Reading a nanobody interface on translation initiation factor 2 subunit beta

A tryptophan, with its broad aromatic ring, is the landmark of this site on translation initiation factor 2 subunit beta. It sits in a patch made mostly of strands, where hydrophobic side chains mix with lysines and glutamates.

Target sequence: MKYEELLKRAMSLIPKEVKDRERFEVPSVSSSIQGNKTIVHNFLKICNYLNRDPKHVMKFFDRELATVGVLEDQRAVFVGRFSNSLLQKKLEKYVQEFVLCKECGKPDTKIVKEGRISMLKCTACGAWRPVRTIK

Starting nanobody: EVQLVESGGGLVQPGGSLTLSCAASGSTISSYNMAWYRQAPGKKRELVAGITARGSAFYMDSVKGRFTISRDNAKNSVYLQMNSLRAEDTAVYYCAAHDPRSDDPGKKYWGQGTLVTVSS

Here is the predicted structure of the unmutated complex.
Amino acid sequence: MKYEELLKRAMSLIPKEVKDRERFEVPSVSSSIQGNKTIVHNFLKICNYLNRDPKHVMKFFDRELATVGVLEDQRAVFVGRFSNSLLQKKLEKYVQEFVLCKECGKPDTKIVKEGRISMLKCTACGAWRPVRTIK
Amino acid sequence: EVQLVESGGGLVQPGGSLTLSCAASGSTISSYNMAWYRQAPGKKRELVAGITARGSAFYMDSVKGRFTISRDNAKNSVYLQMNSLRAEDTAVYYCAAHDPRSDDPGKKYWGQGTLVTVSS
């Protein structure tokens, strides 16, 4: 075990940043409350960064916030008053559930339909798994 | 291409167990994602369980905790251990191989199926 243990030590000393120069970070939500509505100003930028259909992301937020949202230009508008921290927490949940590959941890994934089942397919490592369909 | 042959189906009582095997030939399956599907009489074929090339498994809710998928790349085979069988598990079970580099989600290699009947 001495060789394998020494190898593990040596590999643990290599900084992750050197290996993954363009690493993924969950986008920060930019939002404000106007009356009984909450506006996510950078909604399309978030969807594009995640490489996800804005309709899918919108449906997720609708269900998580128990509300109705619409896309207006680049922004999402939800009925109700929701804090930025709540929106950020929901976005992080979306990323964990629908974006990150559970085998390799990379965000290089897409949602494909197989019949009535939505599958998350990782284009980086080839892993796949079912994800729930948002109704 | 990949040819898949299922075996191990049969008649079993509720609560019983059965192991299905899927032997592959023509190509190795070590780089393929493998899955079991089933088709009950009068129903559409449905996904049951899958296992990635690297060995990560998933299960549909109807079988989670009762079924175990595994692979043995040295034997070029995939298995489905089915425990605590119920009448609703009665179906023809199909093994399928999916190339993880293919962008076509419908491109799979299929076996001929093996019948599992769960009846008192």
């Amino acid at each position: 075990m001495k060789y394998e243990e020494l190898l593990k030590r040596a590999m643990s000393l290599i900084p992750k940043e050197v290996k993954d120069r363009e690493r993924f970070e969950v986008p920060s939500v930019s939002s404000s409350i106007q009356g009984n509505k909450t506006i996510v100003h950078n909604f399309l930028k978030i969807c594009n960064y995640l490489n996800r259909d804005p309709k899918h992301v919108m449906k997720f937020f609708d269900r998580e916030l128990a509300t109705v949202g619409v896309l207006e230009d680049q922004r999402a508008v939800f009925v109700g008053r929701f804090s930025n921290s709540l929106l950020q927490k929901k976005l992080e949940k979306y990323v964990q559930e629908f974006v990150l590959c559970k085998e390799c941890g990379k965000p290089d994934t897409k949602i494909v339909k197989e019949g009535r089942i939505s599958m998350l397919k990782c284009t980086a490592c080839g892993a796949w798994r079912p994800v729930r369909t948002i109704k | 291409e990949v040819q898949l042959v299922e075996s191990g189906g049969g008649l079993v009582q509720p609560g019983g167990s059965l192991t299905l095997s899927c032997a592959a030939s023509g190509s190795t399956i070590s780089s393929y994602n493998m899955a079991w599907y089933r088709q009950a009489p009068g129903k559409k074929r449905e996904l049951v369980a899958g296992i990635t090339a690297r060995g990560s498994a998933f299960y549909m809710d109807s079988v989670k905790g009762r079924f175990t998928i595994s692979r043995d790349n040295a034997k070029n085979s995939v298995y489905l251990q089915m425990n605590s069988l119920r009448a609703e598990d009665t179906a023809v079970y199909y093994c399928a191989a999916h190339d993880p580099r293919s962008d076509d989600p419908g491109k799979k290699y299929w076996g001929q199926g093996t019948l599992v009947t769960v009846s008192s």

All structures and binding effects here are model predictions, and experiments might tell a different story. Numbering is sequential along each chain and follows no antibody scheme.

That tryptophan is W128, and the starting binder meets it with N33, F58 and H98, from the binding loops CDR1, CDR2 and CDR3 respectively. Each variant is built on the running best and compared with it. Substitutions are always in the binder.

1. What do H98L and D99W do in CDR3? H98 rests against target W128, while D99 only grazes target K121. Prediction: The variant outperforms the start in silico and becomes the running best. L98 just brushes W128, and W99 is similarly marginal at K121, so the contacts do not explain the gain.

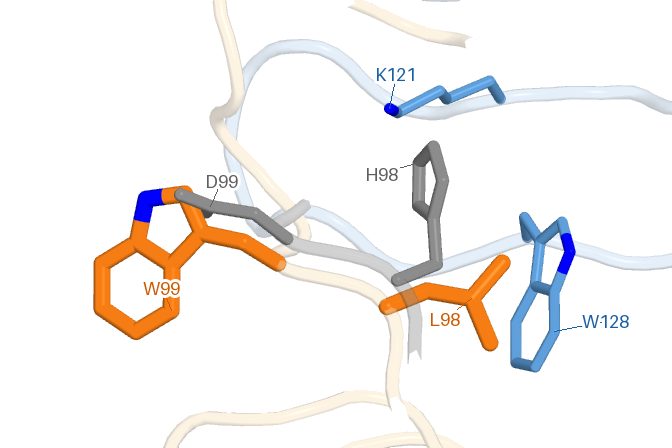
H98L and D99W near target K121 and W128, with old side chains in gray, new ones in orange and target residues in blue. These views use one predicted model apiece and draw its polar contacts as dashes; some don't hold up in repeat predictions, and the text doesn't count them.

2. How does CDR3 respond to P100S, S102D and P105V? P100 lies against target G126 and hydrogen-bonds through its backbone to target K121, while S102 and P105 have no lasting contact in the running best. Prediction: Computed affinity is higher, and all three substitutions carry forward. S100 keeps the backbone bond, and D102 and V105 find no steady partner. Replacing rigid prolines may let the loop settle more comfortably, though no single substitution can take the credit.

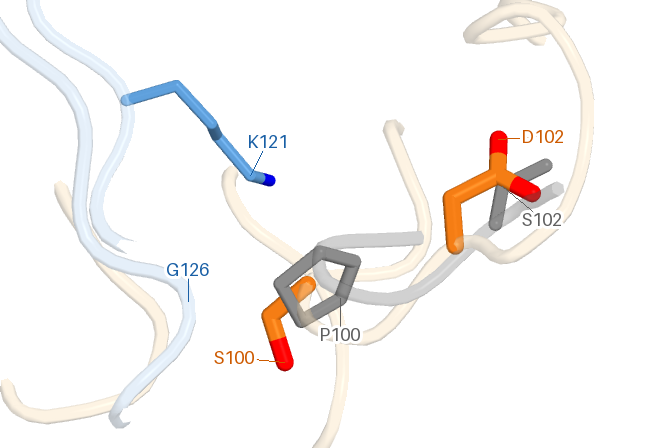
P100S and S102D beside target K121 and G126.

3. What happens with N33D in CDR1 and R101Q in CDR3? N33 touches target W128 and hydrogen-bonds to the backbone of G126, and R101 bonds to the backbone of target A124. Prediction: This pair comes out far behind in the prediction, with no reliable binding arrangement. Aspartate lacks asparagine's hydrogen-bond donor and glutamine is shorter than arginine, so either link to the target backbone could be lost.

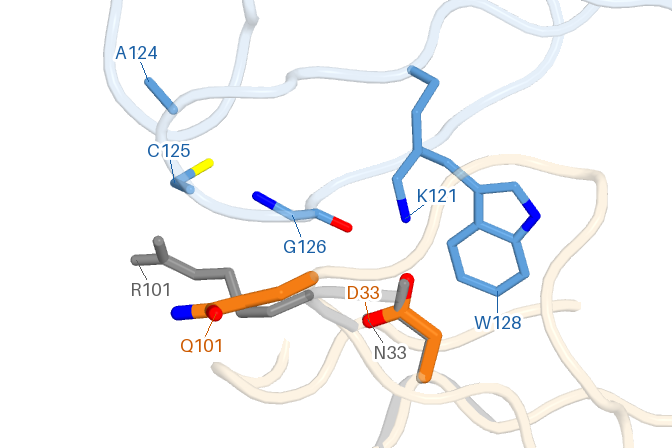
N33D and R101Q laid onto the earlier pose, with target K121, A124, C125, G126 and W128.

4. Where do R54G and K108Y leave the design? R54 in CDR2 leans on target E103, and K108 in CDR3 forms a salt bridge with target E114. Prediction: Modelled affinity is much lower, and the binder cannot be placed with confidence. Both substitutions remove a positive charge beside a glutamate, which is a plausible cause, and glycine may also loosen CDR2.

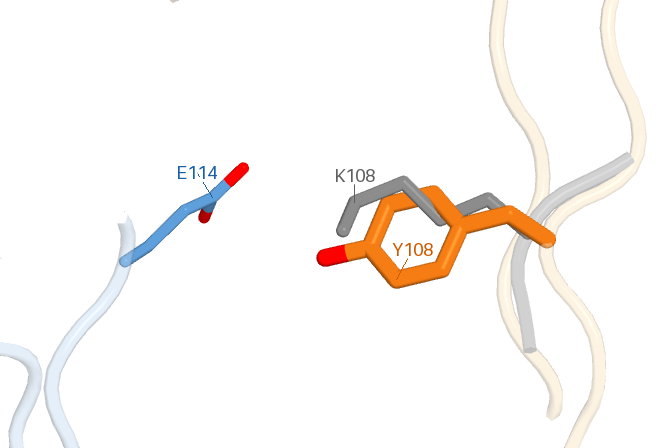
K108Y laid onto the earlier pose, with target E114.

5. What follows from F58E, L98Y and K108R? F58 in CDR2 nestles among target M119, W128, R129 and P130, while L98 skims W128 and K108 pairs with target E114. Prediction: The variant underperforms by a wide margin in silico. The binder adopts a different pose, in which E58 and R108 have no stable partners and Y98 only grazes target N48. Putting a charge into a largely hydrophobic patch is a likely culprit, though F58E is not tested alone.

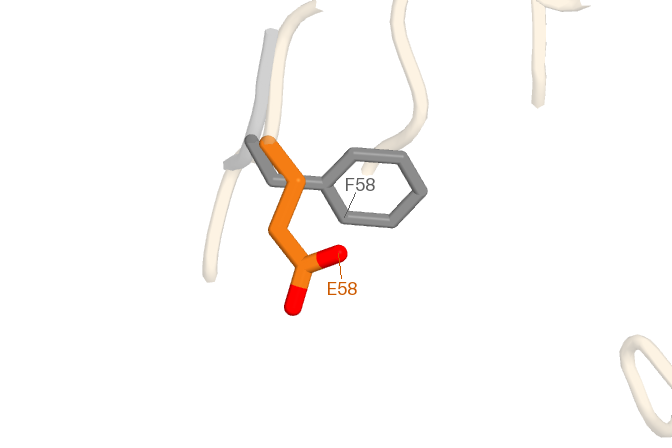
F58E with the old binder laid onto the new pose and no target residue close enough to draw.

6. What if R54K accompanies L98H and S100P, two returns to starting residues? R54 contacts target E103, L98 lightly touches target W128, and the backbone of S100 bonds to target K121. Prediction: The combination comes out behind in the prediction. K54 still meets E103 and H98 rests on W128, but P100 touches target G126 without the K121 bond. Proline made that bond in the starting design, so its loss may depend on the surrounding loop.

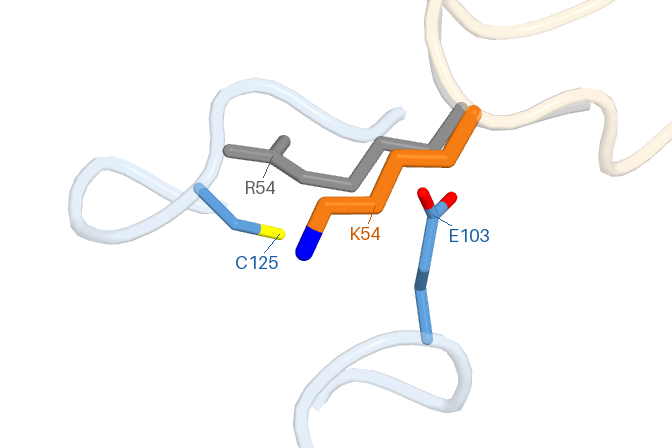
R54K beside target E103 and C125.

7. How do M34W and A35M affect CDR1? M34 makes only glancing contact with target W128, while A35 sits directly against it. Prediction: Expected affinity is far lower, and no dependable pose emerges. Both side chains grow, so crowding against W128 or within the nanobody itself is a reasonable guess.

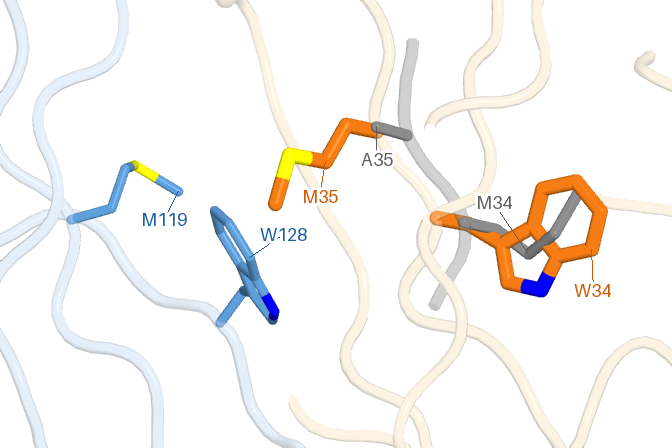
A35M and M34W near target M119 and W128.

8. What comes of R54S, S56R and S100T? In CDR2, R54 touches target E103 and S56 hydrogen-bonds to it, while S100 has its backbone bond to target K121. Prediction: In silico, the variant heavily underperforms the running best, and its placement is uncertain. An arginine at 56 may be too long to replace serine's close hydrogen bond, although the other substitutions could also contribute.

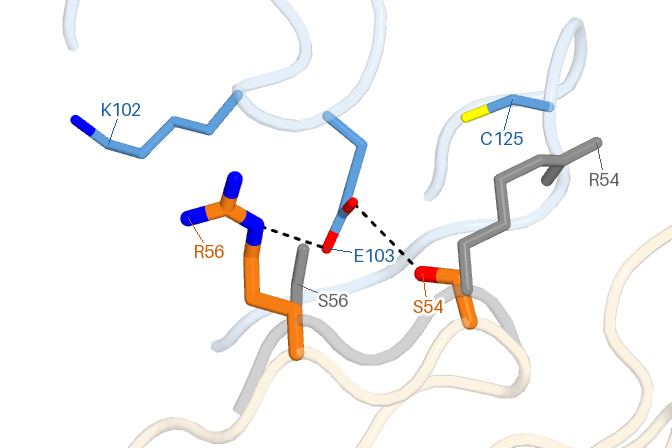
R54S and S56R with target K102, E103 and C125.

9. How does the pairing of S100L and K108R fare? S100 bonds through its backbone to target K121, and K108 is salt-bridged to target E114. Prediction: It lands far behind in the prediction. R108 preserves the salt bridge, whereas L100 lies against target G126 and loses the K121 bond. A bulkier residue at 100 may displace the backbone, though a cost from arginine cannot be excluded.

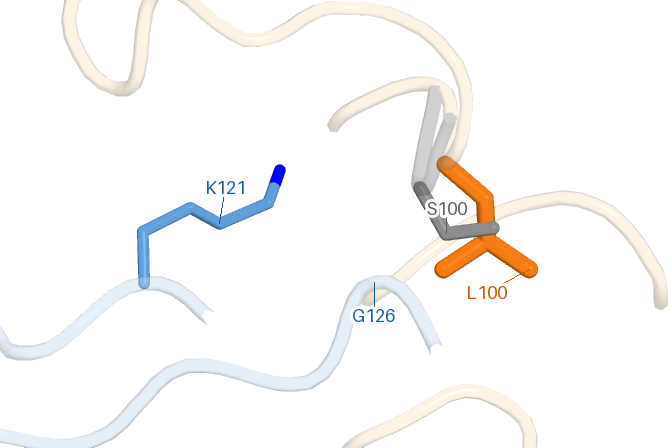
S100L beside target K121 and G126.

10. What is the effect of N33D, T52A and S100R? N33 engages target G126 and W128, and S100 bonds to target K121. T52 in CDR2 hydrogen-bonds to target E103 and touches A127 and W128. Prediction: Computed affinity is much lower, with no trustworthy pose. Alanine cannot supply threonine's hydroxyl, and the other substitutions also put hydrogen bonds at risk. N33D is shared with variant 3, which makes it a suspect without isolating it.

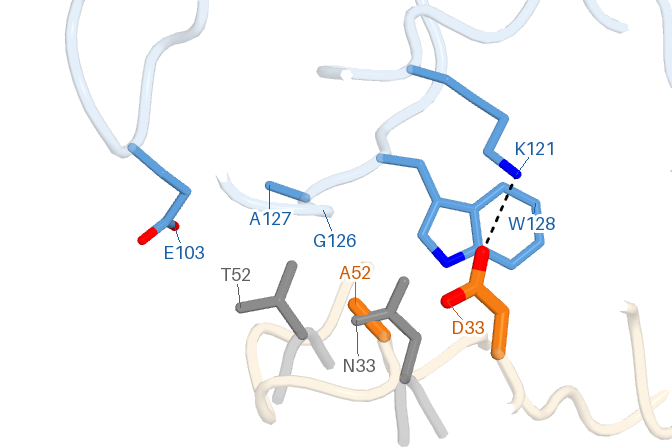
T52A and N33D with target E103, K121, G126, A127 and W128.

11. What about S31T in CDR1 with W99D, which restores the starting aspartate? S31 has no regular target contact, and W99 scarcely reaches target K121. Prediction: The variant comes out ahead in the prediction, and both substitutions join the running best. Neither T31 nor D99 steadily touches the target, but S100 now meets target G126, and binder D103 settles against target K110 and T123. The benefit therefore looks indirect, perhaps through a shift in CDR3.

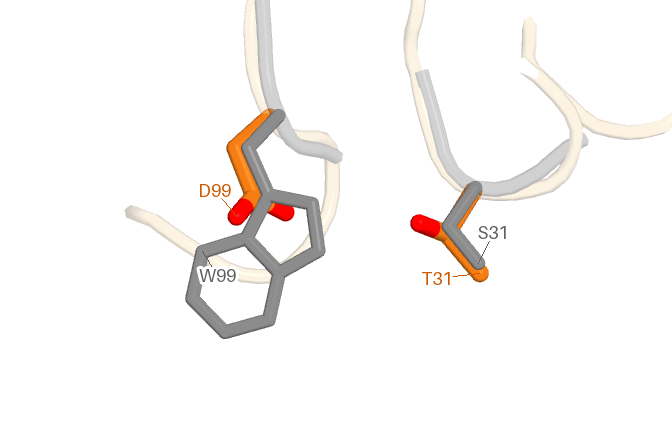
W99D and S31T, with no target residue close enough to draw.

12. What do S100D and D103E change in CDR3? S100 contacts target K121 and G126, while D103 rests against target K110 and T123 and forms a salt bridge with K121. Prediction: The pair underperforms sharply in silico. D100 keeps G126 but loses the K121 bond, and E103 trades the aspartate's contacts for a backbone bond to K110. Binder T52 gains packing with target E103 and binder D102 a backbone bond to K121, but binder V105 leaves K121 and W128. The loop seems to need a precise fit that negative charge alone cannot provide.

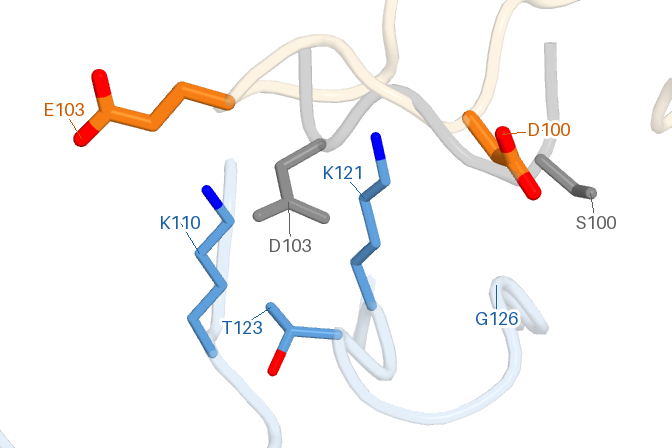
D103E and S100D with target K110, K121, T123 and G126.

13. How do two valines, M34V and F58V, play out? M34 skims target W128, and F58 spreads across target W128, R129 and P130. Prediction: Modelled affinity is far lower, and the binding geometry is unresolved. Valine is hydrophobic but probably too small to cover the surface that the aromatic ring reaches. M34V might separately disturb the support under CDR1.

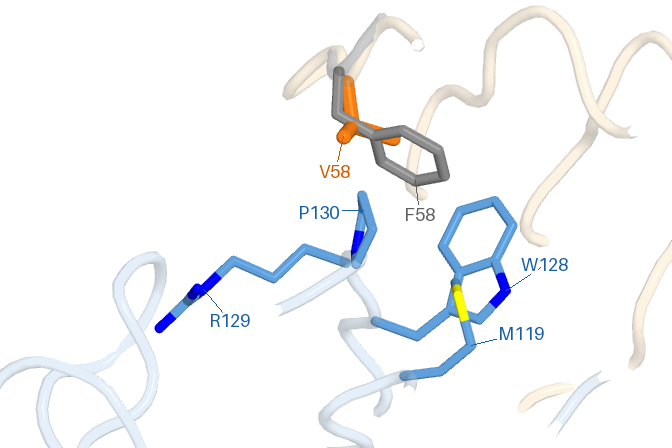
F58V laid onto the earlier pose, with target M119, W128, R129 and P130.

14. Where do S100I and V105S rank? S100 contacts target K121 and G126, and V105 by now lies against target V112, K121 and W128. Prediction: This variant falls behind the running best in the prediction. I100 retains G126 without the K121 bond, S105 has no lasting contact, and binder D103 loses its hold on target K110, K121 and T123. Extra bulk at 100, less hydrophobic surface at 105, or both may unseat this stretch of CDR3.

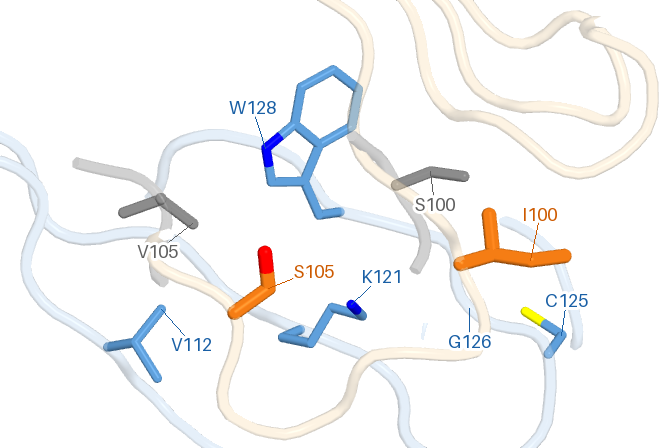
S100I and V105S with target V112, K121, C125, G126 and W128.

15. What results from D103I and K108I? D103 forms a salt bridge with target K121 and touches K110 and T123, while K108 pairs with target E114. Prediction: Expected affinity is much lower, and no convincing pose appears. Isoleucine can form neither salt bridge, probably leaving charged target residues without their partners.

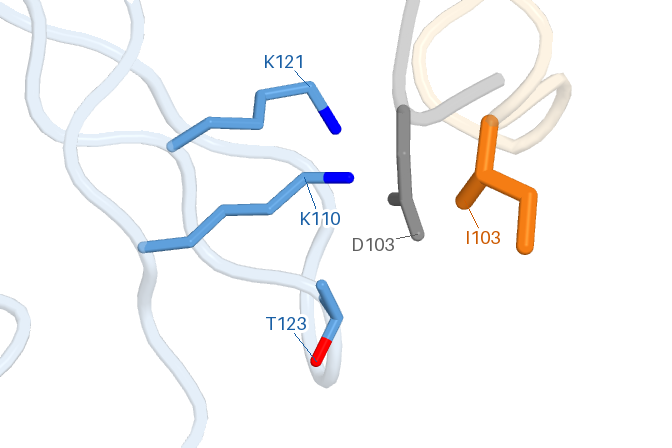
D103I laid onto the earlier pose, with target K110, K121 and T123.

The best design overall is variant 11, which differs from the start by S31T, H98L, P100S, S102D and P105V. It far outperforms the start in silico, and its interface is predicted with confidence.

Final nanobody: EVQLVESGGGLVQPGGSLTLSCAASGSTISTYNMAWYRQAPGKKRELVAGITARGSAFYMDSVKGRFTISRDNAKNSVYLQMNSLRAEDTAVYYCAALDSRDDDVGKKYWGQGTLVTVSS

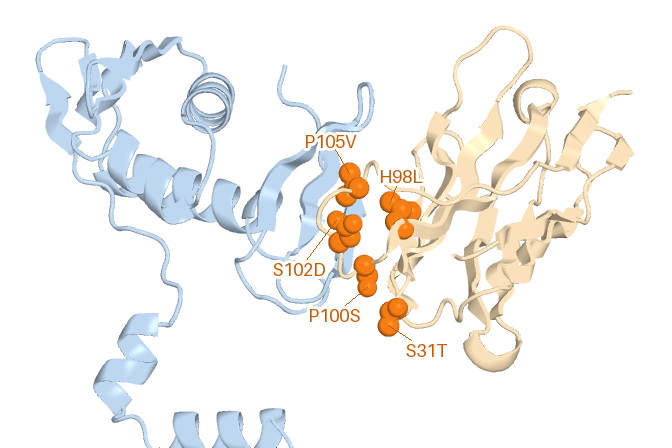
The final complex, with the target in pale blue, the binder in pale orange and side chains that differ from the start as orange spheres.

So what does this target want? Substitutions always come in groups here, so preferences at single positions are inferences. Around target W128, the predictions favor a close fit from the binder: aromatic F58, small A35, hydrophobic L98 and V105, and N33, whose amide can bond to the target backbone at G126. Framework residues L47 and M60 extend the hydrophobic contact to target I117.

The charged parts of the site call for well-placed polar partners. Target E103 takes hydrogen bonds from binder T52 and S56, with R54 alongside. Target E114 pairs with binder Y37 and K108, and target K121 with the short acid D103 and the backbone of a small S100.

The predictions disfavor combinations that add bulk at binder positions 34, 35 or 100, replace the ring at 58, put an acid at 33 or strip the charges from 103 and 108. They favor keeping those anchors while adjusting loop residues that touch the target only lightly or through the backbone.